The target is a rhodanese domain-containing protein from Hyphomicrobiales: MDQMTPRAPSSPTGELGENGIVDAATAREEALAGRLLLVDIRTPMEWQRTGVGDAAEAISLQDPSFLQKVLDLVGEDKSKAIAVICATGNRSSWLAGEMRRLGFHNIYDVNEGMMGSFSGPGWLGRGLPTERPA

The binding site spans two of its helices and nearby loops. Leu61, Leu67, Leu71, Trp94, Leu95 and Leu102 offer a nonpolar surface, bordered by polar Gln62, Gln68, Lys78, Arg91, Glu98 and Arg101.

The starting design is a 68-residue minibinder: FREELEFYLRMIERYLRYLERNGLDPAYYFVRSLYELVRRVSDDPREIEKARSYYNAAYDIYKRYKNQ

The two are predicted to dock like this:
Amino acid sequence: MDQMTPRAPSSPTGELGENGIVDAATAREEALAGRLLLVDIRTPMEWQRTGVGDAAEAISLQDPSFLQKVLDLVGEDKSKAIAVICATGNRSSWLAGEMRRLGFHNIYDVNEGMMGSFSGPGWLGRGLPTERPA
Amino acid sequence: FREELEFYLRMIERYLRYLERNGLDPAYYFVRSLYELVRRVSDDPREIEKARSYYNAAYDIYKRYKNQ
């Protein structure tokens, strides 16, 4: 019998894949196109030290309004595509799991982070643009 | 949305016991933001008080972790 190549079901808008993980370059492309909300969940100090990705919204997980701000940006539609990124993937991987349990079924983890991990070189390692936070 | 919030609030009891053993900063911050959301969207004082008690419990766990 022929090859057992799994066929992905119809992709989410923008070809983000099914496993809830997205690389930094793809997340940037989808965010610039308006198909993805990309959230940098790091601390304000971390933002100041590296900049924030040019396609990312800076909303710290330490902010007591974190969930409200995310819901405001997606119009309280939990089915909209959201990706979260932190420094090295630990915080974002945990957070993506918890938001999925809360009903955010179209959530993605940029698990290579800003600084890189075993999953990839990261936003900075890929040379993707950053901006200073306001 | 309320039904999902109520379900997640019940699940938090399990996570608070896990946090107690592990002292996880992200879990505390997430429970705090969930409380703030429930306070704004819920019209049921019992839900708000339940969310507040979970937030207070998570804060106590977080303090014990940071004091080690």
């Amino acid at each position: 019998m022929d090859q057992m190549t799994p066929r992905a079901p119809s992709s989410p808008t923008g070809e983000l894949g099914e496993n809830g993980i997205v690389d930094a370059a793809t997340a940037r492309e989808e965010a610039l196109a308006g198909r993805l909300l990309l959230v940098d969940i790091r601390t304000p100090m971390e933002w100041q030290r590296t900049g924030v990705g040019d396609a990312a919204e800076a909303i710290s997980l330490q902010d007591p309004s974190f969930l409200q701000k995310v819901l405001d940006l997606v119009g309280e539609d939990k089915s909209k595509a959201i990706a979260v990124i932190c420094a090295t993937g630990n915080r974002s991987s945990w957070l993506a799991g918890e938001m999925r349990r809360l009903g955010f079924h179209n959530i993605y983890d940029v698990n290579e982070g800003m600084m890189g991990s075993f999953s990839g070189p990261g936003w900075l390692g890929r040379g993707l643009p950053t901006e200073r936070p306001a | 949305f309320r039904e999902e919030l109520e379900f997640y609030l019940r699940m938090i009891e399990r996570y608070l016991r896990y946090l107690e053993r592990n002292g996880l900063d992200p879990a505390y911050y997430f429970v705090r933001s969930l409380y703030e959301l429930v306070r704004r969207v819920s019209d049921d004082p019992r839900e708000i008080e339940k969310a507040r008690s979970y937030y207070n419990a998570a804060y106590d766990i977080y303090k014990r972790y940071k004091n080690q």

Its second helix lies along the nonpolar surface, while its first reaches Lys78, Glu98, Arg101 and Leu102. Unless marked otherwise, residues numbered below 50 are the binder's and higher ones the target's. All structures and binding effects here come from computer models, not measurements. Each design is made from, and compared with, the best design so far.

## Positions 26 and 27

What happens to predicted affinity when Pro26 to Leu and Ala27 to Val are introduced? It rises sharply, and both edits are carried forward. On the second helix, Leu26 touches Leu61, Arg91 and Trp94 as proline did, and Val27 stays against Trp94. The larger nonpolar side chains probably cover the tryptophan more fully, though their separate contributions are unknown.

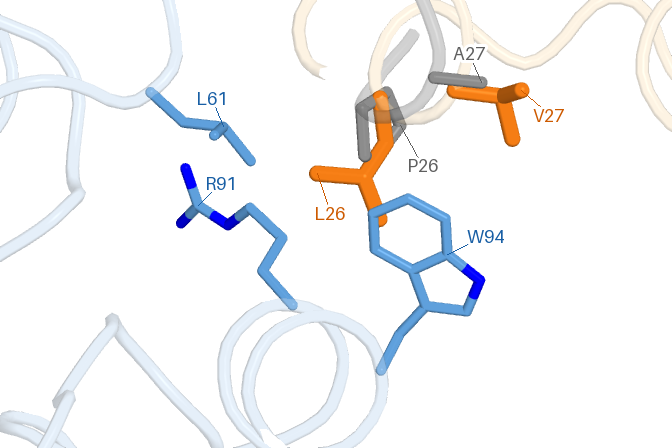
Pro26 to Leu and Ala27 to Val beside Leu61, Arg91 and Trp94, with old side chains gray, new ones orange and target residues blue. Only one of the repeated predictions is pictured each time, with dashes for its possible hydrogen bonds; some don't hold up in repeat predictions, and the text doesn't count them.

## Positions 4 and 36

Is the variant with Glu4 to Leu and Glu36 to Gln predicted to be the better binder? No, it is predicted to be far worse. Glu4, on the first helix, forms a salt bridge with Lys78, which uncharged leucine merely grazes. Gln36 keeps glutamate's contact with Pro64, so the lost charge pair is the more visible suspect.

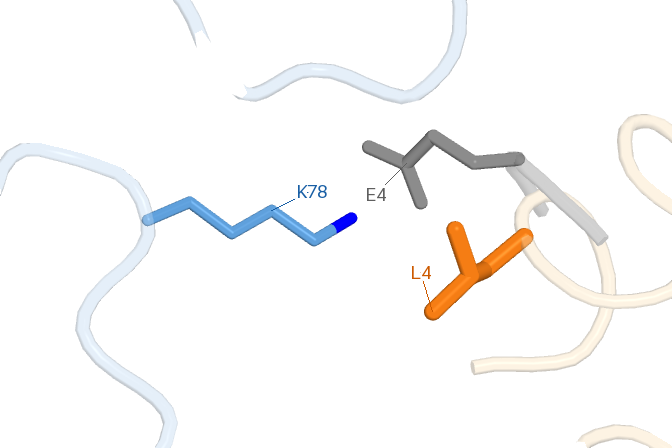
Glu4 to Leu near Lys78, with the old binder overlaid on the new pose.

## Positions 8 and 40

Does the variant with Tyr8 to Phe and Arg40 to Met lose affinity? Yes, it is predicted to. Tyr8 hydrogen-bonds to Glu98 and rests against Arg101 and Leu102, whereas phenylalanine, lacking the hydroxyl, only brushes Leu102. Met40 sits closer against Gln68 than arginine did, apparently without compensating.

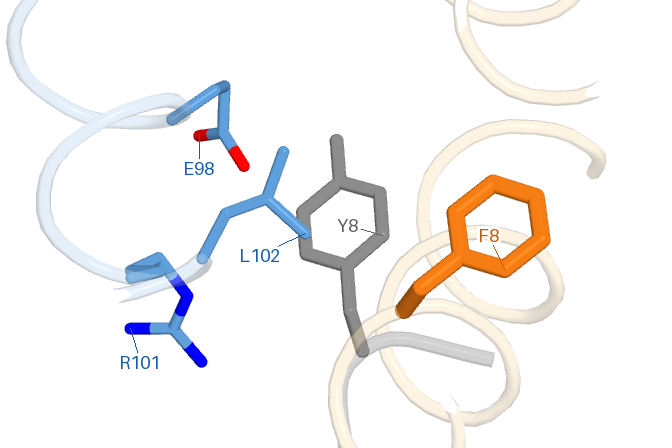
Tyr8 to Phe beside Glu98, Arg101 and Leu102.

## Positions 7 and 27

Do Phe7 to Met and Val27 to Ala make the binder stickier? No, it is predicted to be about equally sticky, and neither edit is kept. Flexible Met7 reaches Leu102, where phenylalanine had no lasting contact, while the shorter Ala27 almost lets go of Trp94. A gain and a loss may cancel.

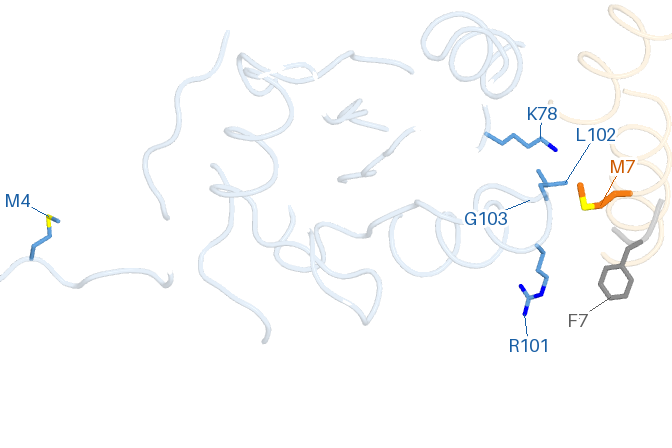
Phe7 to Met near the target's Met4, Lys78, Arg101, Leu102 and Gly103.

## Positions 36 and 37

Do Glu36 to Tyr and Leu37 to Met reduce affinity? Yes, the predicted drop is large, and the model finds no reliable binding arrangement. Previously, Glu36 lay against Pro64 and Leu37 against Leu67, Gln68 and Leu71. A bulky ring or the loss of leucine's branched shape could spoil that fit, but there are no dependable new contacts to show which.

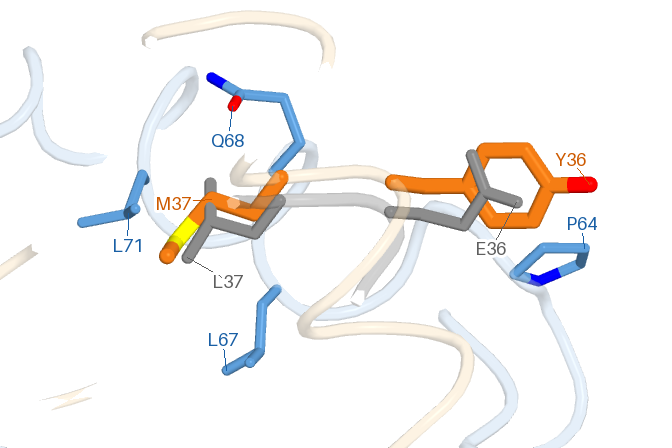
Leu37 to Met and Glu36 to Tyr near Pro64, Leu67, Gln68 and Leu71.

## Positions 4 and 40

Do Glu4 to Ile and Arg40 to Lys compromise binding? Yes, predicted binding weakens. Ile4 keeps the contact with Leu102 but cannot form the Lys78 salt bridge, and Tyr8 slips off Arg101 and Leu102. Lys40 skims Ser65 and Gln68 as arginine did. This again suggests that position 4 needs its negative charge.

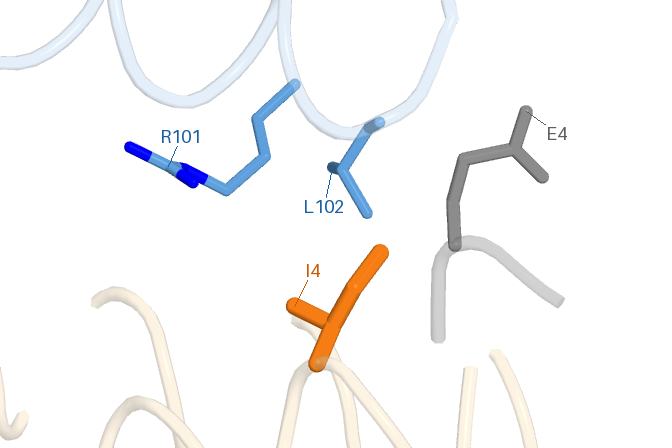
Glu4 to Ile near Arg101 and Leu102, with the old binder overlaid on the new pose.

## Positions 8 and 40

What happens to predicted affinity with Tyr8 to Arg and Arg40 to His? It falls. Arg8 reaches Leu102 but loses tyrosine's hold on Glu98 and Arg101, and His40 gives up arginine's faint contacts. As with phenylalanine, the replacement at position 8 seems unable to do the work of both a ring and a hydroxyl.

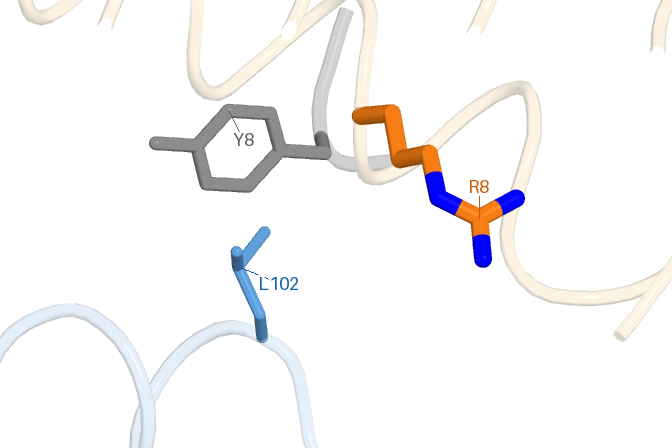
Tyr8 to Arg near Leu102, with the old binder overlaid on the new pose.

## Positions 40 and 41

Is the variant with Arg40 to Gln and Val41 to Ala predicted to bind better? No, it is predicted to be comparable, and is set aside. Gln40 brushes Ser65 and Gln68 like arginine, while Ala41 loses valine's marginal touch on Gln68. This end of the second helix seems to contribute little in this design.

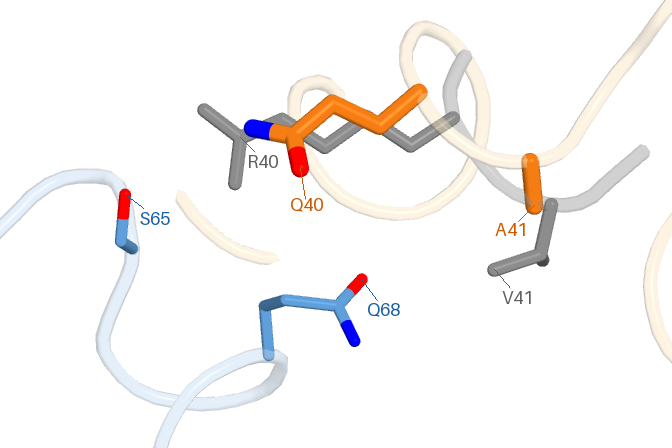
Arg40 to Gln and Val41 to Ala near Ser65 and Gln68.

## Positions 33 and 36

Does the variant with Ser33 to Trp and Glu36 to Asp lose affinity? Yes, a great deal is predicted to be lost, and its placement becomes uncertain. Ser33 sits against Leu67 and hydrogen-bonds to its backbone, a close approach that probably leaves no room for tryptophan. Shortening Glu36 beside Pro64 may also contribute.

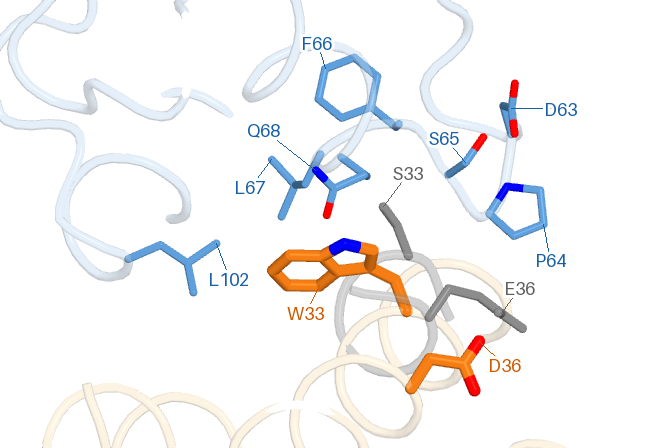
Ser33 to Trp and Glu36 to Asp beside the target's Asp63 through Gln68 and Leu102.

## Positions 15 and 30

Do Tyr15 to His and Phe30 to Val make the binder stickier? No, it is predicted to be less sticky. Phe30 spans Leu67, Trp94, Leu95, Glu98 and Leu102, but valine reaches only Trp94, probably leaving the center of the site underfilled. His15 also retains only Trp94, losing tyrosine's hydrogen bond to Glu98.

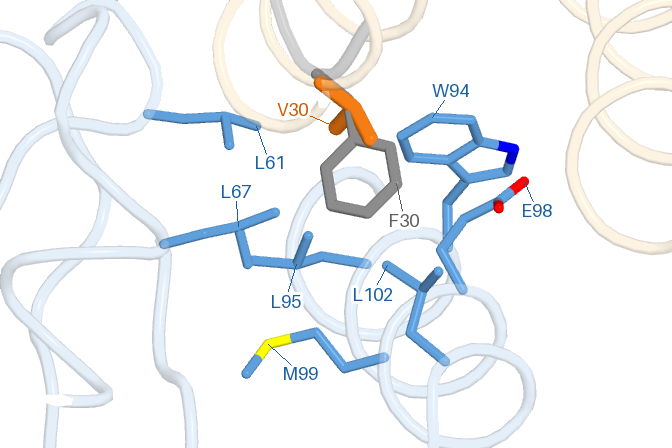
Phe30 to Val amid Leu61, Leu67, Trp94, Leu95, Glu98, Met99 and Leu102.

## Positions 7 and 15

Do Phe7 to Trp and Tyr15 to Trp reduce affinity? Yes, predicted affinity drops steeply. Trp7 gains a contact with Arg101, but Trp15, though still against Trp94, loses Glu98. Both replacements for Tyr15 give up that hydrogen bond, suggesting that an aromatic ring alone is insufficient.

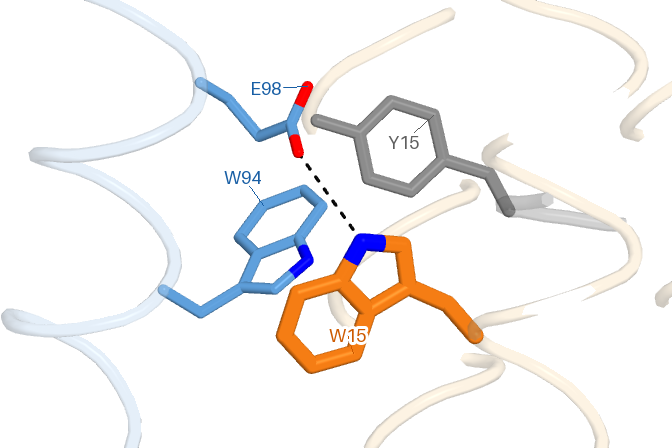
Tyr15 to Trp near Trp94 and Glu98, with the old binder overlaid on the new pose.

## Positions 26 and 27

Do Leu26 to Lys and Val27 to Trp compromise binding? Yes, severely in the prediction, which yields no trustworthy complex. Both original residues lie against Trp94, and Leu26 also meets Leu61 and Arg91. Lysine would bring a positive charge near Arg91, and tryptophan may be too large to replace valine.

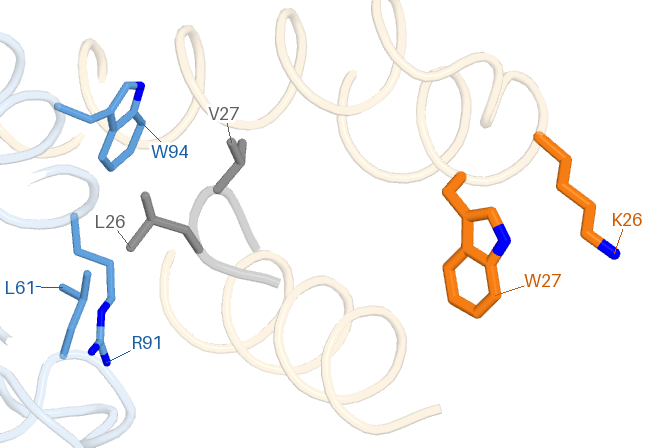
Leu26 to Lys and Val27 to Trp near Leu61, Arg91 and Trp94, with the variant overlaid on the earlier pose.

## Positions 3 and 33

What happens to predicted affinity with Glu3 to Gln and Ser33 to Val? It falls sharply, and the model cannot place the binder with confidence. Glu3 had no consistent target contact, so suspicion falls on position 33. Valine, like tryptophan, is bulkier than serine and lacks a hydroxyl to bond with the Leu67 backbone.

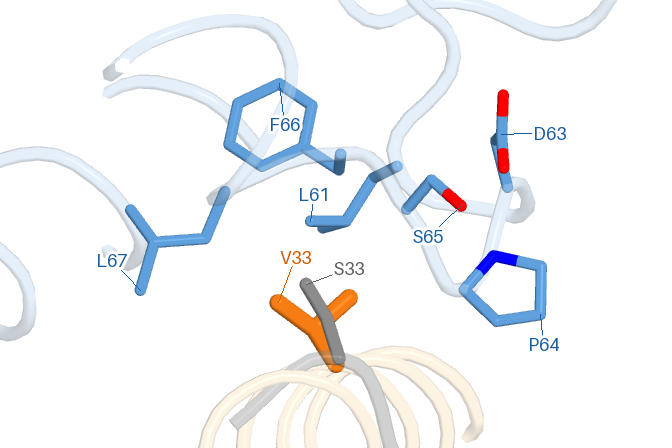
Ser33 to Val beside Leu61 and the target's Asp63 through Leu67.

## Positions 14 and 26

Is the variant with Arg14 to Glu and Leu26 to Phe predicted to be the better binder? Yes, it is predicted better, and both edits are carried forward. Arg14 had no stable partner, whereas glutamate forms a salt bridge with Arg101. Phe26 gives up Leu61 but keeps Arg91 and Trp94, both plausible partners for a flat ring. Either edit could be responsible. Meanwhile, Tyr8 switches its hydrogen bond from Glu98 to Lys78.

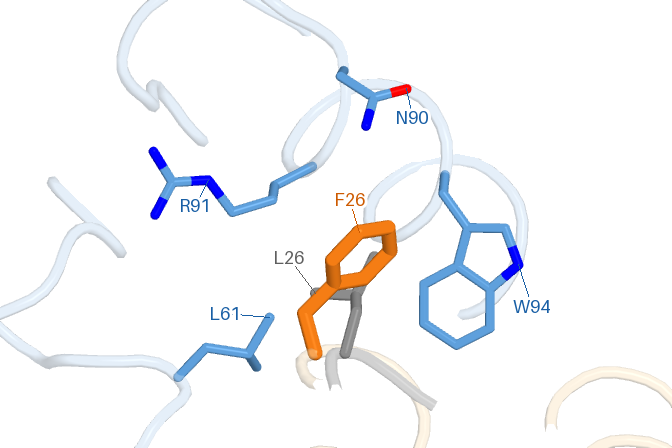
Leu26 to Phe near Leu61, Asn90, Arg91 and Trp94.

## Positions 27 and 29

Does the variant with Val27 to Ala and Tyr29 to Phe lose affinity? Yes, the predicted loss is large. Ala27 still touches Trp94, and Phe29 still lies against Leu61 and Gln62, so the contacts do not explain it. Ala27 was tolerated earlier, which hints at the tyrosine hydroxyl, though the surrounding sequence then differed.

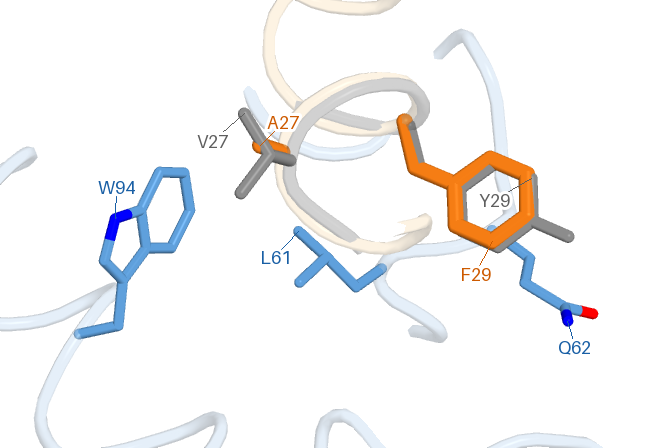
Tyr29 to Phe and Val27 to Ala near Leu61, Gln62 and Trp94.

## Positions 11 and 30

Do Met11 to Ile and Phe30 to Leu make the binder stickier? No, it is predicted to be less sticky. Met11 reaches Arg101 and Leu102, but the shorter, branched isoleucine keeps only Arg101. Leu30 holds Leu67, Trp94 and Leu95 and adds Glu98, while losing Met99 and Leu102. Leaving Leu102 less covered may be the cost.

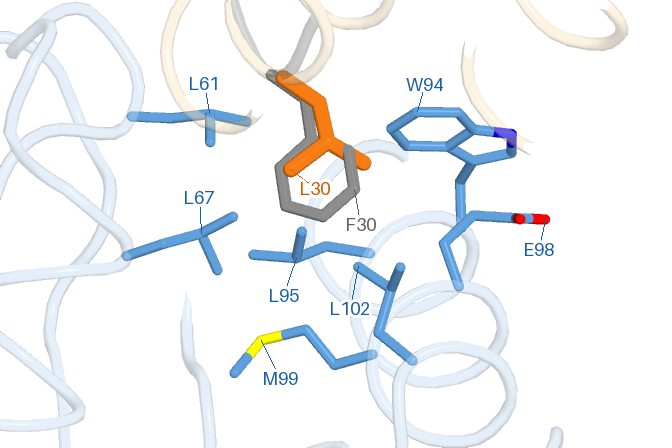
Phe30 to Leu amid Leu61, Leu67, Trp94, Leu95, Glu98, Met99 and Leu102.

## Positions 30 and 41

Do Phe30 to Leu and Val41 to Tyr reduce affinity? No, they are predicted to raise it, and both are carried forward. Where valine had no regular contact, the longer Tyr41 rests against Gln68 and hydrogen-bonds to it. Leu30 again trades Met99 for Glu98 but this time keeps Leu102, which Leu34 now also reaches. Leucine therefore seems workable at position 30, although neither design containing it isolates its effect.

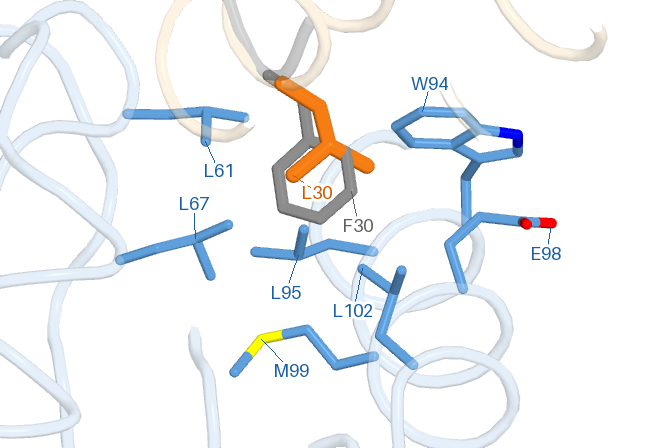
Phe30 to Leu surrounded by Leu61, Leu67, Trp94, Leu95, Glu98, Met99 and Leu102.

## Positions 26 and 40

Do Phe26 to Leu and Arg40 to Lys compromise binding? Yes, predicted binding is far weaker, and the binder sits differently. Position 26 leaves Arg91 and Trp94 for Leu102, and Lys40 loses the hydrogen bond that Arg40 now makes with Gln68. Leu26 served well earlier, so the cause may be the combination rather than leucine itself.

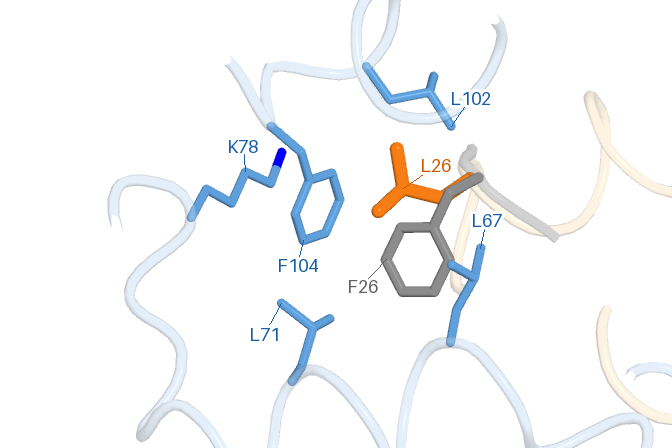
Phe26 to Leu near Leu67, Leu71, Lys78, Leu102 and Phe104, with the old binder overlaid on the new pose.

## What the target wants

The best design overall, predicted to bind far better than the start, carries Arg14 to Glu, Pro26 to Phe, Ala27 to Val, Phe30 to Leu and Val41 to Tyr: FREELEFYLRMIEEYLRYLERNGLDFVYYLVRSLYELVRRYSDDPREIEKARSYYNAAYDIYKRYKNQ

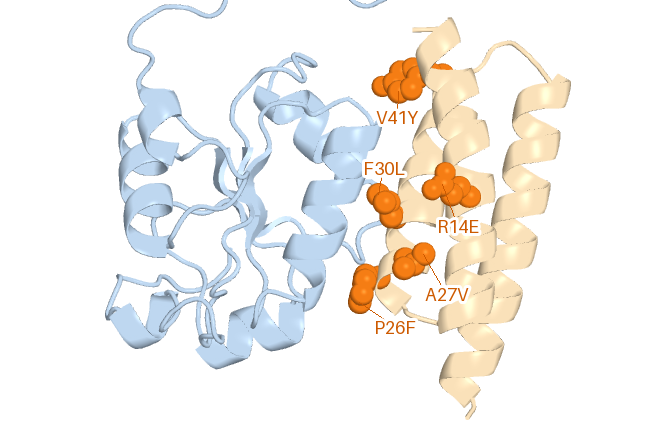
The final complex, with the target pale blue, the binder pale orange and side chains that differ from the start as orange spheres.

The predictions favor a closely fitted nonpolar core on the binder's second helix: Phe26 and Val27 against Trp94, leucine or phenylalanine at position 30 between Leu67 and Trp94, and Leu37 by Leu71. Position 33 appears to need small, hydrogen-bonding serine beside the target's backbone. On the first helix, Met11 helps cover Leu102.

Around that core, they favor complementary polar groups. Glu4 and Glu14 pair with Lys78 and Arg101. Tyrosines at 8, 15, 29 and 41 combine ring contacts with hydrogen bonds, in the final model to Lys78, Glu98, Gln62 and Gln68 respectively, and Arg40 also bonds to Gln68.

The predictions discourage removing the charge at position 4, replacing the tyrosines at 8, 15 or 29, enlarging Ser33, shrinking position 30 to valine, or placing lysine at 26 with tryptophan at 27. Every design that replaces Glu36 also fares badly. Because the edits come in pairs, these single-position lessons remain inferences.